Side-chain replacements in a minibinder against a cupin domain-containing protein

The starting design is a helical minibinder of 86 residues, which rests mainly its first and second helices against the loops of its target, a cupin domain-containing protein. Every structure and binding effect described here is computed rather than measured.

The target sequence is: MTESTSVTKSDDHRPWPDTPVNLAEKISAVSAPWTPHIVGALNGQLVKIARLEGAFVWHAHEREDELFLVLRGSLRIEMRPPARDVTLREGEFFIVPRGVEHRPVAEEGCVVMLFEPEATSHAGGADTDRAVPINRQPRV

The starting binder sequence is: LPMFIMRAFSEETAGFSRETRRELQKIWSDFGSDALRAIEAAGNKTEEESQAFFREAAQAFAANAGKLSPEELRAMLDRRLEDFLQ

Folding the sequences together gives this model.
């Protein structure tokens, strides 16, 4: 039973199948750029993957560090001084500290894994895949 | 919101060549960065209002991309942002 009428509350903790996640398979399911998809959850965080193309917007997360792990291609992360730009190749990750304004740039495209808190993960958290909850974001 | 800003651009320009999208994206990304900062500073728009704004802005941007210079495109976007924040 998925939820029923008055349900929904205890829902912030869902059982995940006890099976391995194959990222290569999940990547093939993510074709539209800038559309994060949830592939897992742990410790109050969502594990997401997304295809990025071109330059993102400059932004910062005031309350969360942000991890970028490159699964395909490469990613440059531009950062405001005194932080220095970094370039990530496949298999590399970098953690942008909270409060650091940055702009990821994927000139040739890339696929990244991201970790974000499940609740109020950011001002933009409400805009990521506003699929119906439980439910709330598309899971692949 | 940040992902939506770029998703709106990508969806509205899907019919353009990759090379054209790269050039347009530079303009859009710079605008989106400034717009996001301004919207956050103003603090008076809901998430839904902001998403609608960027969707409409992306539509106008794509529609004028072959008609306006980069400078004119940016000026058009800046005027739309100014109107939105009033």
């Amino acid at each position: 039973m998925t939820e029923s009428t008055s349900v929904t509350k205890s829902d912030d903790h869902r059982p995940w199948p006890d099976t391995p996640v194959n990222l290569a398979e999940k990547i093939s399911a993510v074709s539209a750029p800038w559309t994060p998809h949830i592939v897992g959850a742990l410790n109050g965080q969502l594990v997401k993957i997304a295809r990025l193309e071109g330059a993102f917007v400059w932004h910062a997360h005031e309350r969360e560090d942000e991890l970028f792990l490159v699964l395909r291609g490469s990613l440059r992360i531009e950062m405001r001084p005194p932080a220095r730009d970094v370039t990530l190749r496949e298999g590399e990750f970098f953690i942008v500290p909270r409060g650091v304004e940055h702009r990821p740039v994927a000139e040739e495209g890339c696929v990244v894994m991201l970790f974000e808190p499940e609740a109020t993960s950011h001002a933009g958290g409400a805009d990521t895949d506003r699929a119906v909850p439980i439910n709330r974001q598309p899971r692949v | 919101l940040p992902m939506f800003i770029m998703r709106a651009f990508s969806e509205e320009t899907a019919g353009f060549s990759r090379e054209t999208r790269r050039e347009l994206q530079k303009i859009w990304s710079d605008f989106g960065s400034d717009a996001l900062r301004a919207i956050e500073a103003a603090g008076n728009k809901t998430e839904e209002e902001s998403q609608a704004f960027f969707r409409e802005a992306a539509q106008a941007f794509a529609a004028n991309a072959g008609k306006l210079s980069p400078e004119e495109l940016r000026a058009m976007l800046d005027r739309r942002l100014e109107d939105f924040l009033q």

From the binder's first helix, Pro2, Met3 and Met6 cover a largely nonpolar target patch around Trp34, Pro36, Phe56 and Val57. The second helix makes more polar contacts. Its Gln25, Ser29 and Ser33 hydrogen-bond to the target backbone between Glu53 and Trp58, while its Asp30 and Arg37 form salt bridges with target Arg103 and Glu101, respectively. Each variant is compared with the reference, meaning the best design so far, which is initially the starting design.

The first variant puts glutamine in place of binder Arg37, which pairs with target Glu101 but also lies near the like charge of target Arg80. The modelled interface deteriorates sharply, and no reliable binding pose emerges. The salt bridge is probably worth more than any relief from repulsion, and arginine stays.

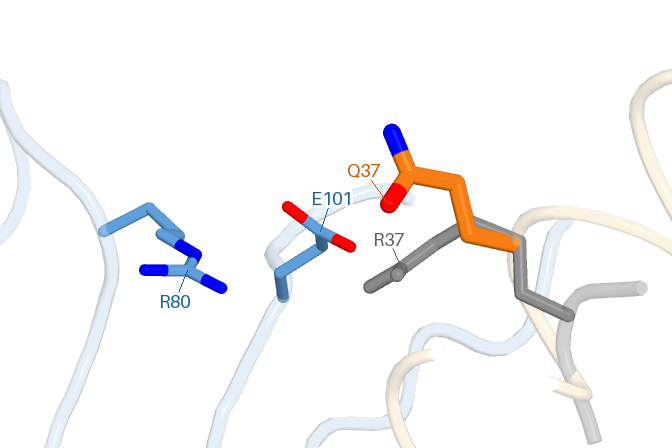
Glutamine (orange) in place of binder Arg37 (gray), with target Arg80 and Glu101 in blue. In every panel, a dashed line is a polar contact in that particular model; a bond that most other predictions lack is treated as absent in the text.

Next comes leucine in place of binder Arg18, a second-helix residue that only grazes target Glu53. The modelled interface deteriorates greatly, and the replacement is dropped. The binder can no longer be placed with confidence, a result that so faint a contact does not explain.

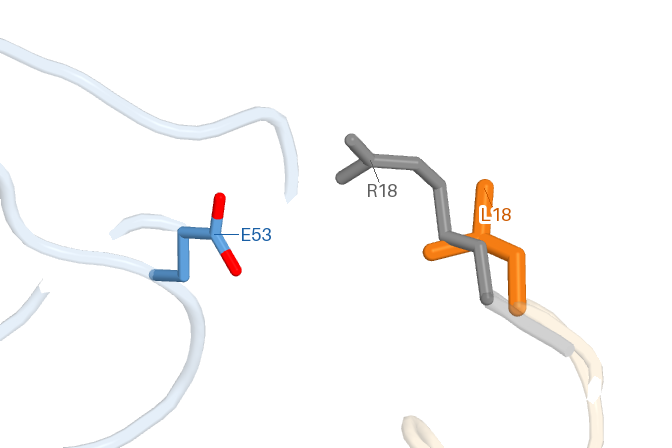
Leucine in place of binder Arg18, overlaid on the reference pose beside target Glu53.

On the third helix, glutamine goes in place of binder Glu47, which sits close to another negative charge, target Asp127. Here the modelled interface deteriorates severely, leaving the pose uncertain. Removing an apparent repulsion might be expected to help, so the contacts offer no explanation. The reference keeps glutamate.

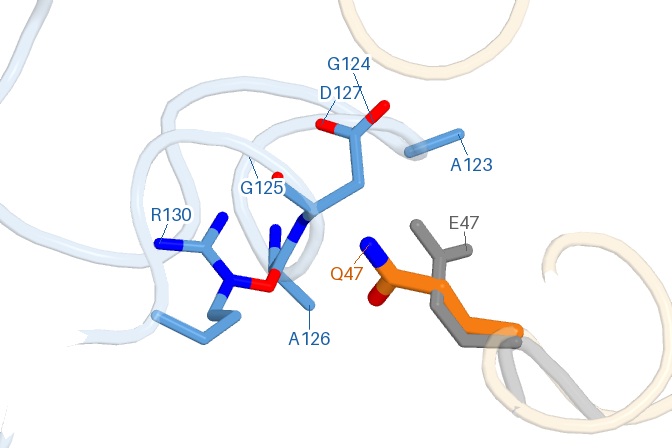
Glutamine in place of binder Glu47, overlaid on the reference pose near target Ala123 through Asp127 and Arg130.

Alanine in place of binder Pro2 alters the beginning of the first helix, where the proline ring lies against target Phe56 and His59. The modelled interface improves, and this variant becomes the reference. Alanine still touches target Phe56 but no longer reaches His59. Nothing in these contacts accounts for the gain, though the start of the helix may settle differently without the ring.

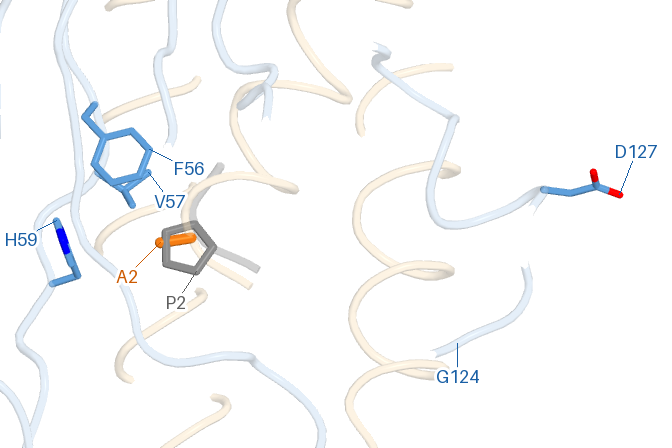
Alanine in place of binder Pro2, with target Phe56, Val57 and His59.

With Ala2 carried forward, the next variant has alanine in place of binder Ser10, which brushes target Pro33 and Trp34 from the first helix. The modelled interface is essentially unchanged, so serine is retained. Alanine makes the same glancing contacts, suggesting that the hydroxyl contributes little here.

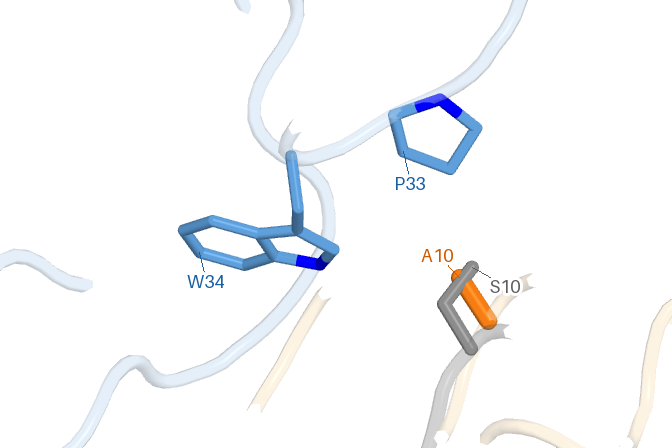
Alanine in place of binder Ser10, beside target Pro33 and Trp34.

Binder Ser33, on the second helix, rests against target Trp58 and hydrogen-bonds to its backbone. With aspartate in place of Ser33, the modelled interface deteriorates greatly, and the reference stands. Aspartate preserves those contacts and also touches target Val57. However, binder Met6 loses that valine, and binder Ser29 loses its packing against target Ala55 and its bond to the Phe56 backbone. The larger, charged group seems to disturb the fit along the loop.

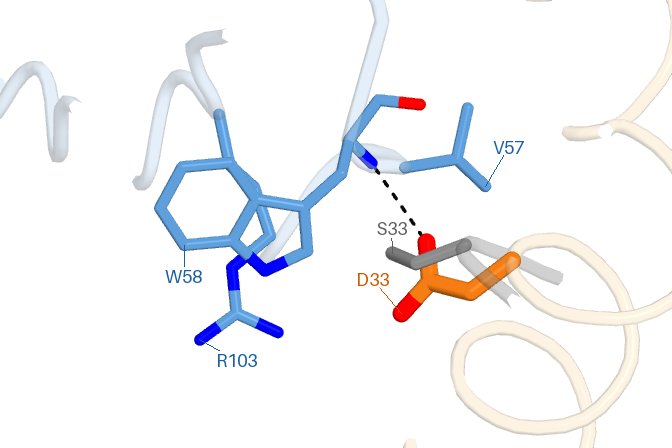
Aspartate in place of binder Ser33, with target Val57, Trp58 and Arg103.

In the first helix, isoleucine goes in place of binder Met3, which nestles among target Trp34, Pro36 and Phe56. The modelled interface holds about steady, and the replacement is not adopted. Isoleucine reaches the same residues, so in this background a branched nonpolar side chain of similar size appears to do much the same job.

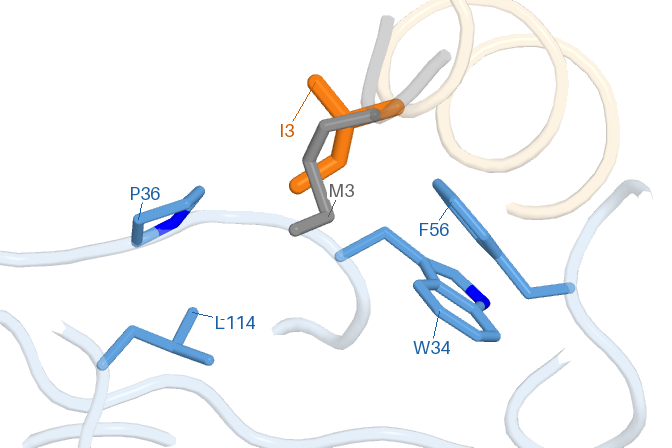
Isoleucine in place of binder Met3, among target Trp34, Pro36, Phe56 and Leu114.

Phenylalanine in place of binder Met3 presents an aromatic ring to those same target partners, Trp34, Pro36 and Phe56. This replacement improves the modelled interface, and the reference now carries Ala2 and Phe3. The ring keeps methionine's contacts and extends to Leu114 on a target strand. A larger, rigid side chain probably fills this nonpolar pocket more fully and suits its aromatic lining.

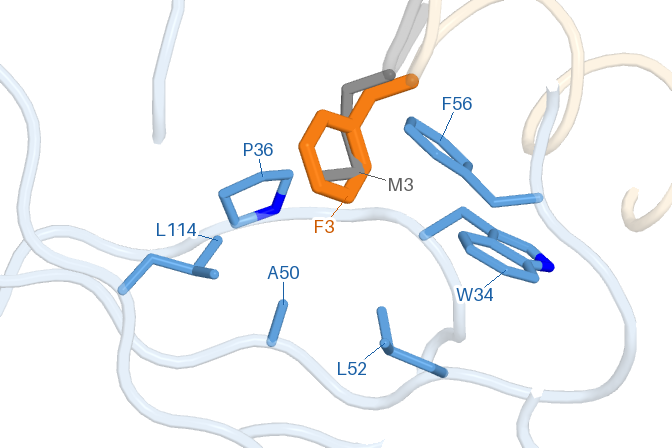
Phenylalanine in place of binder Met3, among target Trp34, Pro36, Ala50, Leu52, Phe56 and Leu114.

Another variant places glutamine in place of binder Glu40, a second-helix residue with no lasting target contact. There is no appreciable change in the modelled interface, and glutamate remains. Glutamine finds no steady partner either, so the charge here probably matters little.

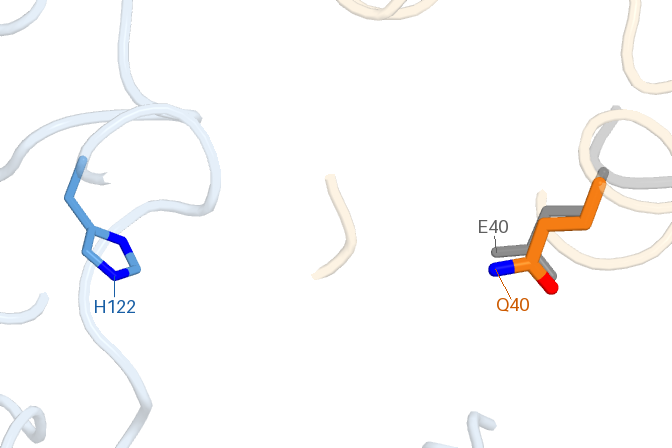
Glutamine in place of binder Glu40, with target Hisl22's imidazole side chain.

Binder Met6 lies across target Trp34, Phe56 and Val57 from the first helix. With glutamine in place of Met6, the modelled interface deteriorates, and the variant is set aside. Glutamine keeps these neighbours and adds a hydrogen bond to the backbone of target Ala55. Meanwhile binder Gln25 gains contact with that alanine but loses its bond to the target Glu53 backbone, and binder Ser29 no longer packs against the alanine. The new bond may not repay the cost of burying a polar amide and unsettling the second helix.

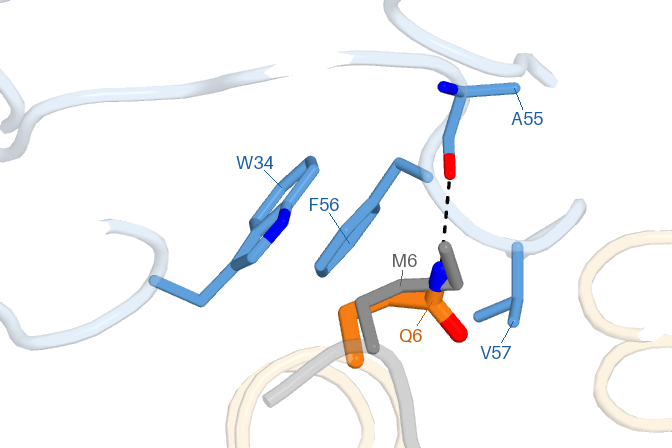
Glutamine in place of binder Met6, with target Trp34, Ala55, Phe56 and Val57.

Glutamine in place of binder Glu48 neutralizes a third-helix residue that has no consistent partner on the target. The modelled interface stays much as it was, and the reference is kept. Glutamine also makes no persistent contact, as would be expected for a position outside the binding surface.

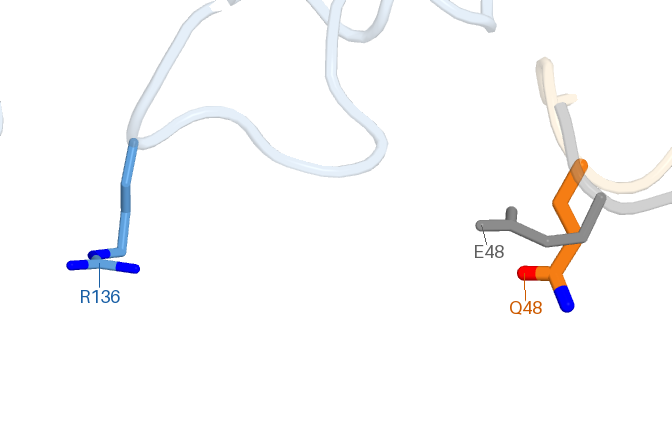
Glutamine in place of binder Glu48, with target Arg136.

On the second helix, isoleucine goes in place of binder Arg21, which forms a salt bridge with target Glu53. The modelled interface deteriorates sharply, with no dependable pose, so arginine stays. Isoleucine has neither the reach nor the charge to pair with glutamate, and the lost bridge may help to hold this end of the helix in position.

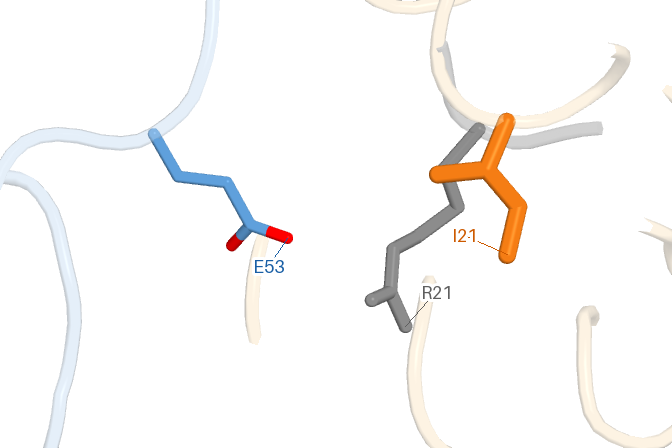
Isoleucine in place of binder Arg21, overlaid on the reference pose beside target Glu53.

Binder Ser29 touches target Ala55 and hydrogen-bonds to target Arg103 and the Phe56 backbone. With aspartate in place of Ser29, the modelled interface deteriorates greatly, and serine is kept. Aspartate retains only the Ala55 contact. The salt bridge from binder Asp30 to target Arg103 also disappears, as does the packing of binder Met6 and Gln25 against target Val57 and Gly54, respectively. New contacts from binder Ala2 and Leu36 to target His59, and from binder Ile5 to target Val57, do not compensate. Even beside an arginine, the site seems to need a small hydroxyl more than a negative charge.

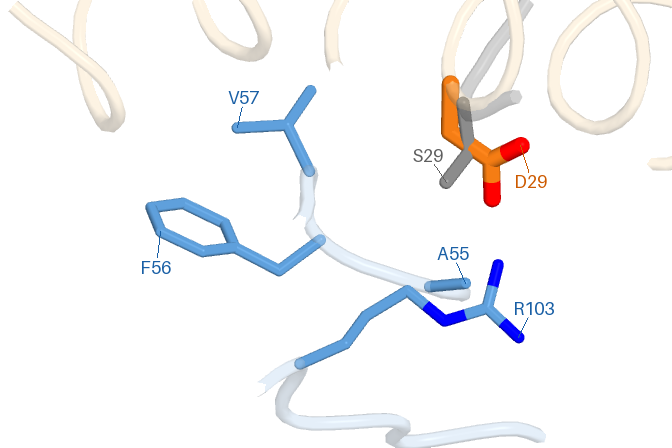
Aspartate in place of binder Ser29, with target Ala55, Phe56, Val57 and Arg103.

Proline in place of binder Ala2, which touches target Phe56, restores the original residue, now next to binder Phe3. The modelled interface improves, making this the new reference. Proline contacts target Phe56 and His59 as it did at the start, and now Val57 as well. Since alanine was preferred beside Met3, the neighbouring phenylalanine may change how proline sits, although variability in the predictions could also contribute to the reversal.

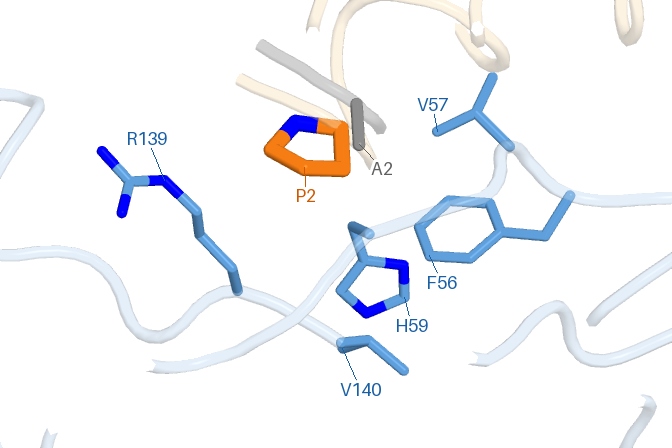
Proline in place of binder Ala2, with target Phe56, Val57 and His59.

Valine in place of binder Ser29 puts a branched nonpolar group where serine meets target Ala55, Arg103 and the Phe56 backbone. The modelled interface deteriorates, and the reference stands. Valine touches Ala55 but makes none of serine's hydrogen bonds, and the binder shifts. Its Arg7 now leans on target Trp34 and Thr35 and its Leu36 on target His59, while its Asp30 loses the bridge to target Arg103. As with aspartate, the loss suggests that serine's bonds keep the helix aligned.

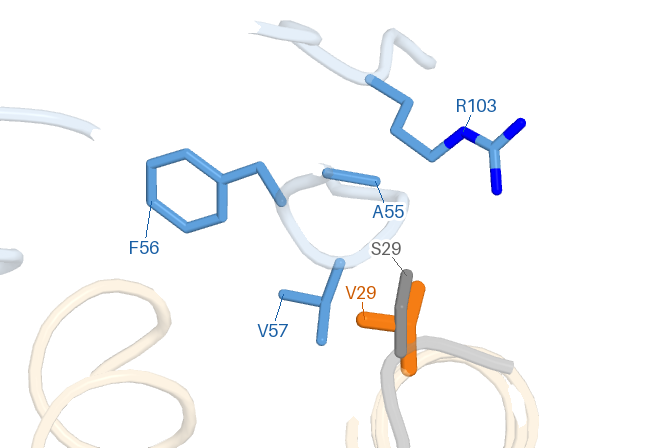
Valine in place of binder Ser29, with target Ala55, Phe56, Val57 and Arg103.

The next variant has histidine in place of binder Met6, the residue spanning target Trp34, Phe56 and Val57. The modelled interface deteriorates severely, so methionine remains. Histidine keeps those contacts and hydrogen-bonds to the Val57 backbone, and binder Ile5 also reaches that valine. Binder Gln25 again gains contact with target Ala55 while losing its bond to the Glu53 backbone. Both polar replacements at position 6 thus add one bond at the expense of another, suggesting that flexible, nonpolar methionine fits better.

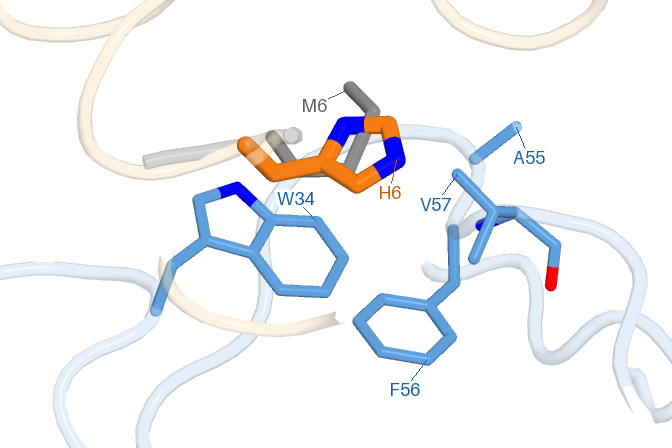
Histidine in place of binder Met6, with target Trp34, Ala55, Phe56 and Val57.

Leucine in place of binder Gly32 adds a side chain where the second helix only skims target Val57. A large deterioration of the modelled interface follows, and glycine is retained. Leucine packs against the valine, but the binder moves: its Ser29 loses the bond to target Arg103, its Ser33 the packing against target Trp58, and its Arg37 the bridge to target Glu101. Binder Arg7 gains packing against target Trp34 and Thr35, and binder Arg18 pairs with target Glu108, without making up the loss. Glycine probably allows a close approach that leucine obstructs.

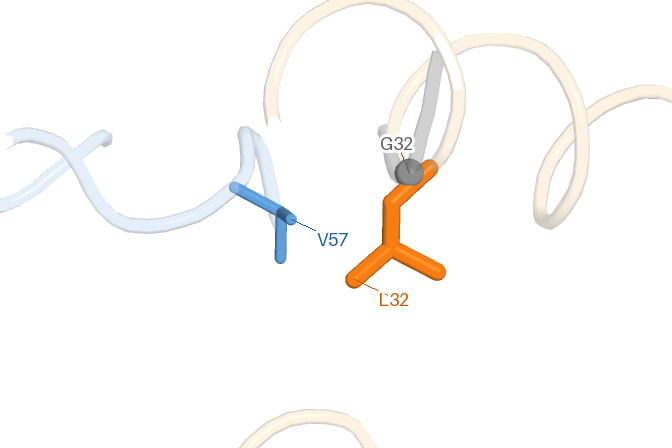
Leucine in place of binder Gly32, beside target Val57.

In the current reference, binder Phe3 contacts target Trp34, Pro36, Ala50, Leu52, Phe56 and Leu114. With isoleucine in place of Phe3, the modelled interface deteriorates sharply, no convincing pose is found, and phenylalanine stays. Isoleucine probably cannot reach the strand residues deep in the pocket. It earlier matched methionine, but that was a less demanding comparison, made with alanine at binder position 2. Shorter reach alone does not explain why the pose is now uncertain.

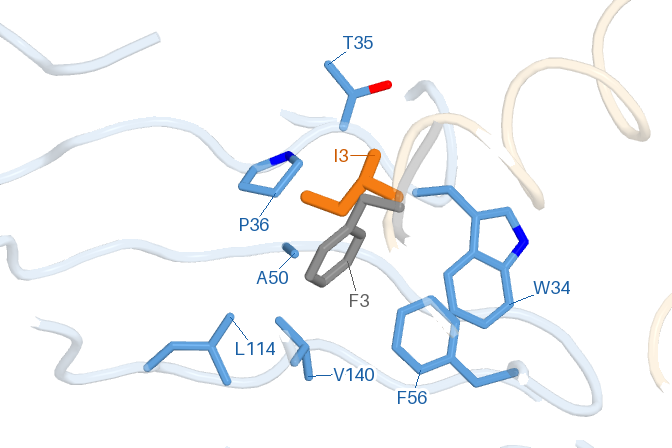
Isoleucine in place of binder Phe3, overlaid on the reference pose among target Trp34, Pro36, Ala50, Phe56 and Leu114.

The best design overall differs from the start only by phenylalanine in place of Met3, since position 2 has returned to proline. Its modelled interface is greatly improved over the starting one and is predicted with confidence.

The final binder sequence is: LPFFIMRAFSEETAGFSRETRRELQKIWSDFGSDALRAIEAAGNKTEEESQAFFREAAQAFAANAGKLSPEELRAMLDRRLEDFLQ

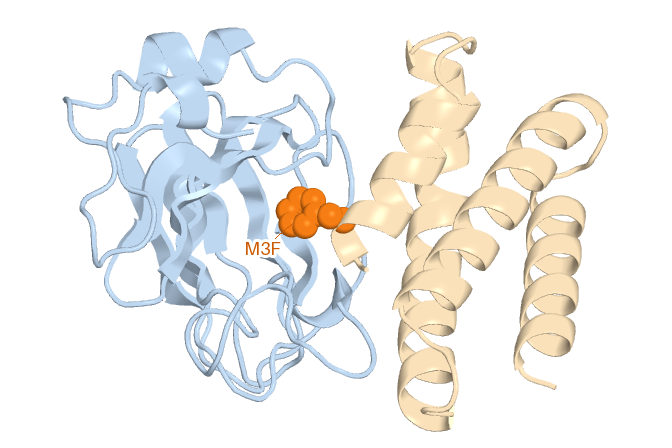
The whole final complex, with the target pale blue, the binder pale orange and the side chain of binder Phe3 as orange spheres.

Against this target, the predictions favor a nonpolar first helix covering the patch around target Trp34 and Phe56. Binder position 3 does best with phenylalanine, which reaches target Ala50, Leu52 and Leu114. Proline suits position 2 alongside it, and position 6 prefers methionine to glutamine or histidine. Binder Arg7 adds a hydrogen bond to the target Trp34 backbone, though no variant tests its importance.

Along the second helix, the predictions favor small residues at the centre and charged ones on either side. Binder Ser29 and Ser33 bond to the target loop's backbone, Gly32 appears to leave it room, and Arg21 and Arg37 pair with target Glu53 and Glu101. Binder Gln25 and Asp30, also untested, supply further backbone bonds and the bridge to target Arg103.

The predictions argue against enlarging those small central residues or removing the flanking arginines, and they favor keeping binder Arg18 and Glu47 for reasons the contacts leave unclear. Binder positions 10, 40 and 48 tolerate the mild replacements tried. Adding a contact is not favored when it disrupts the bonds already running along the target loop.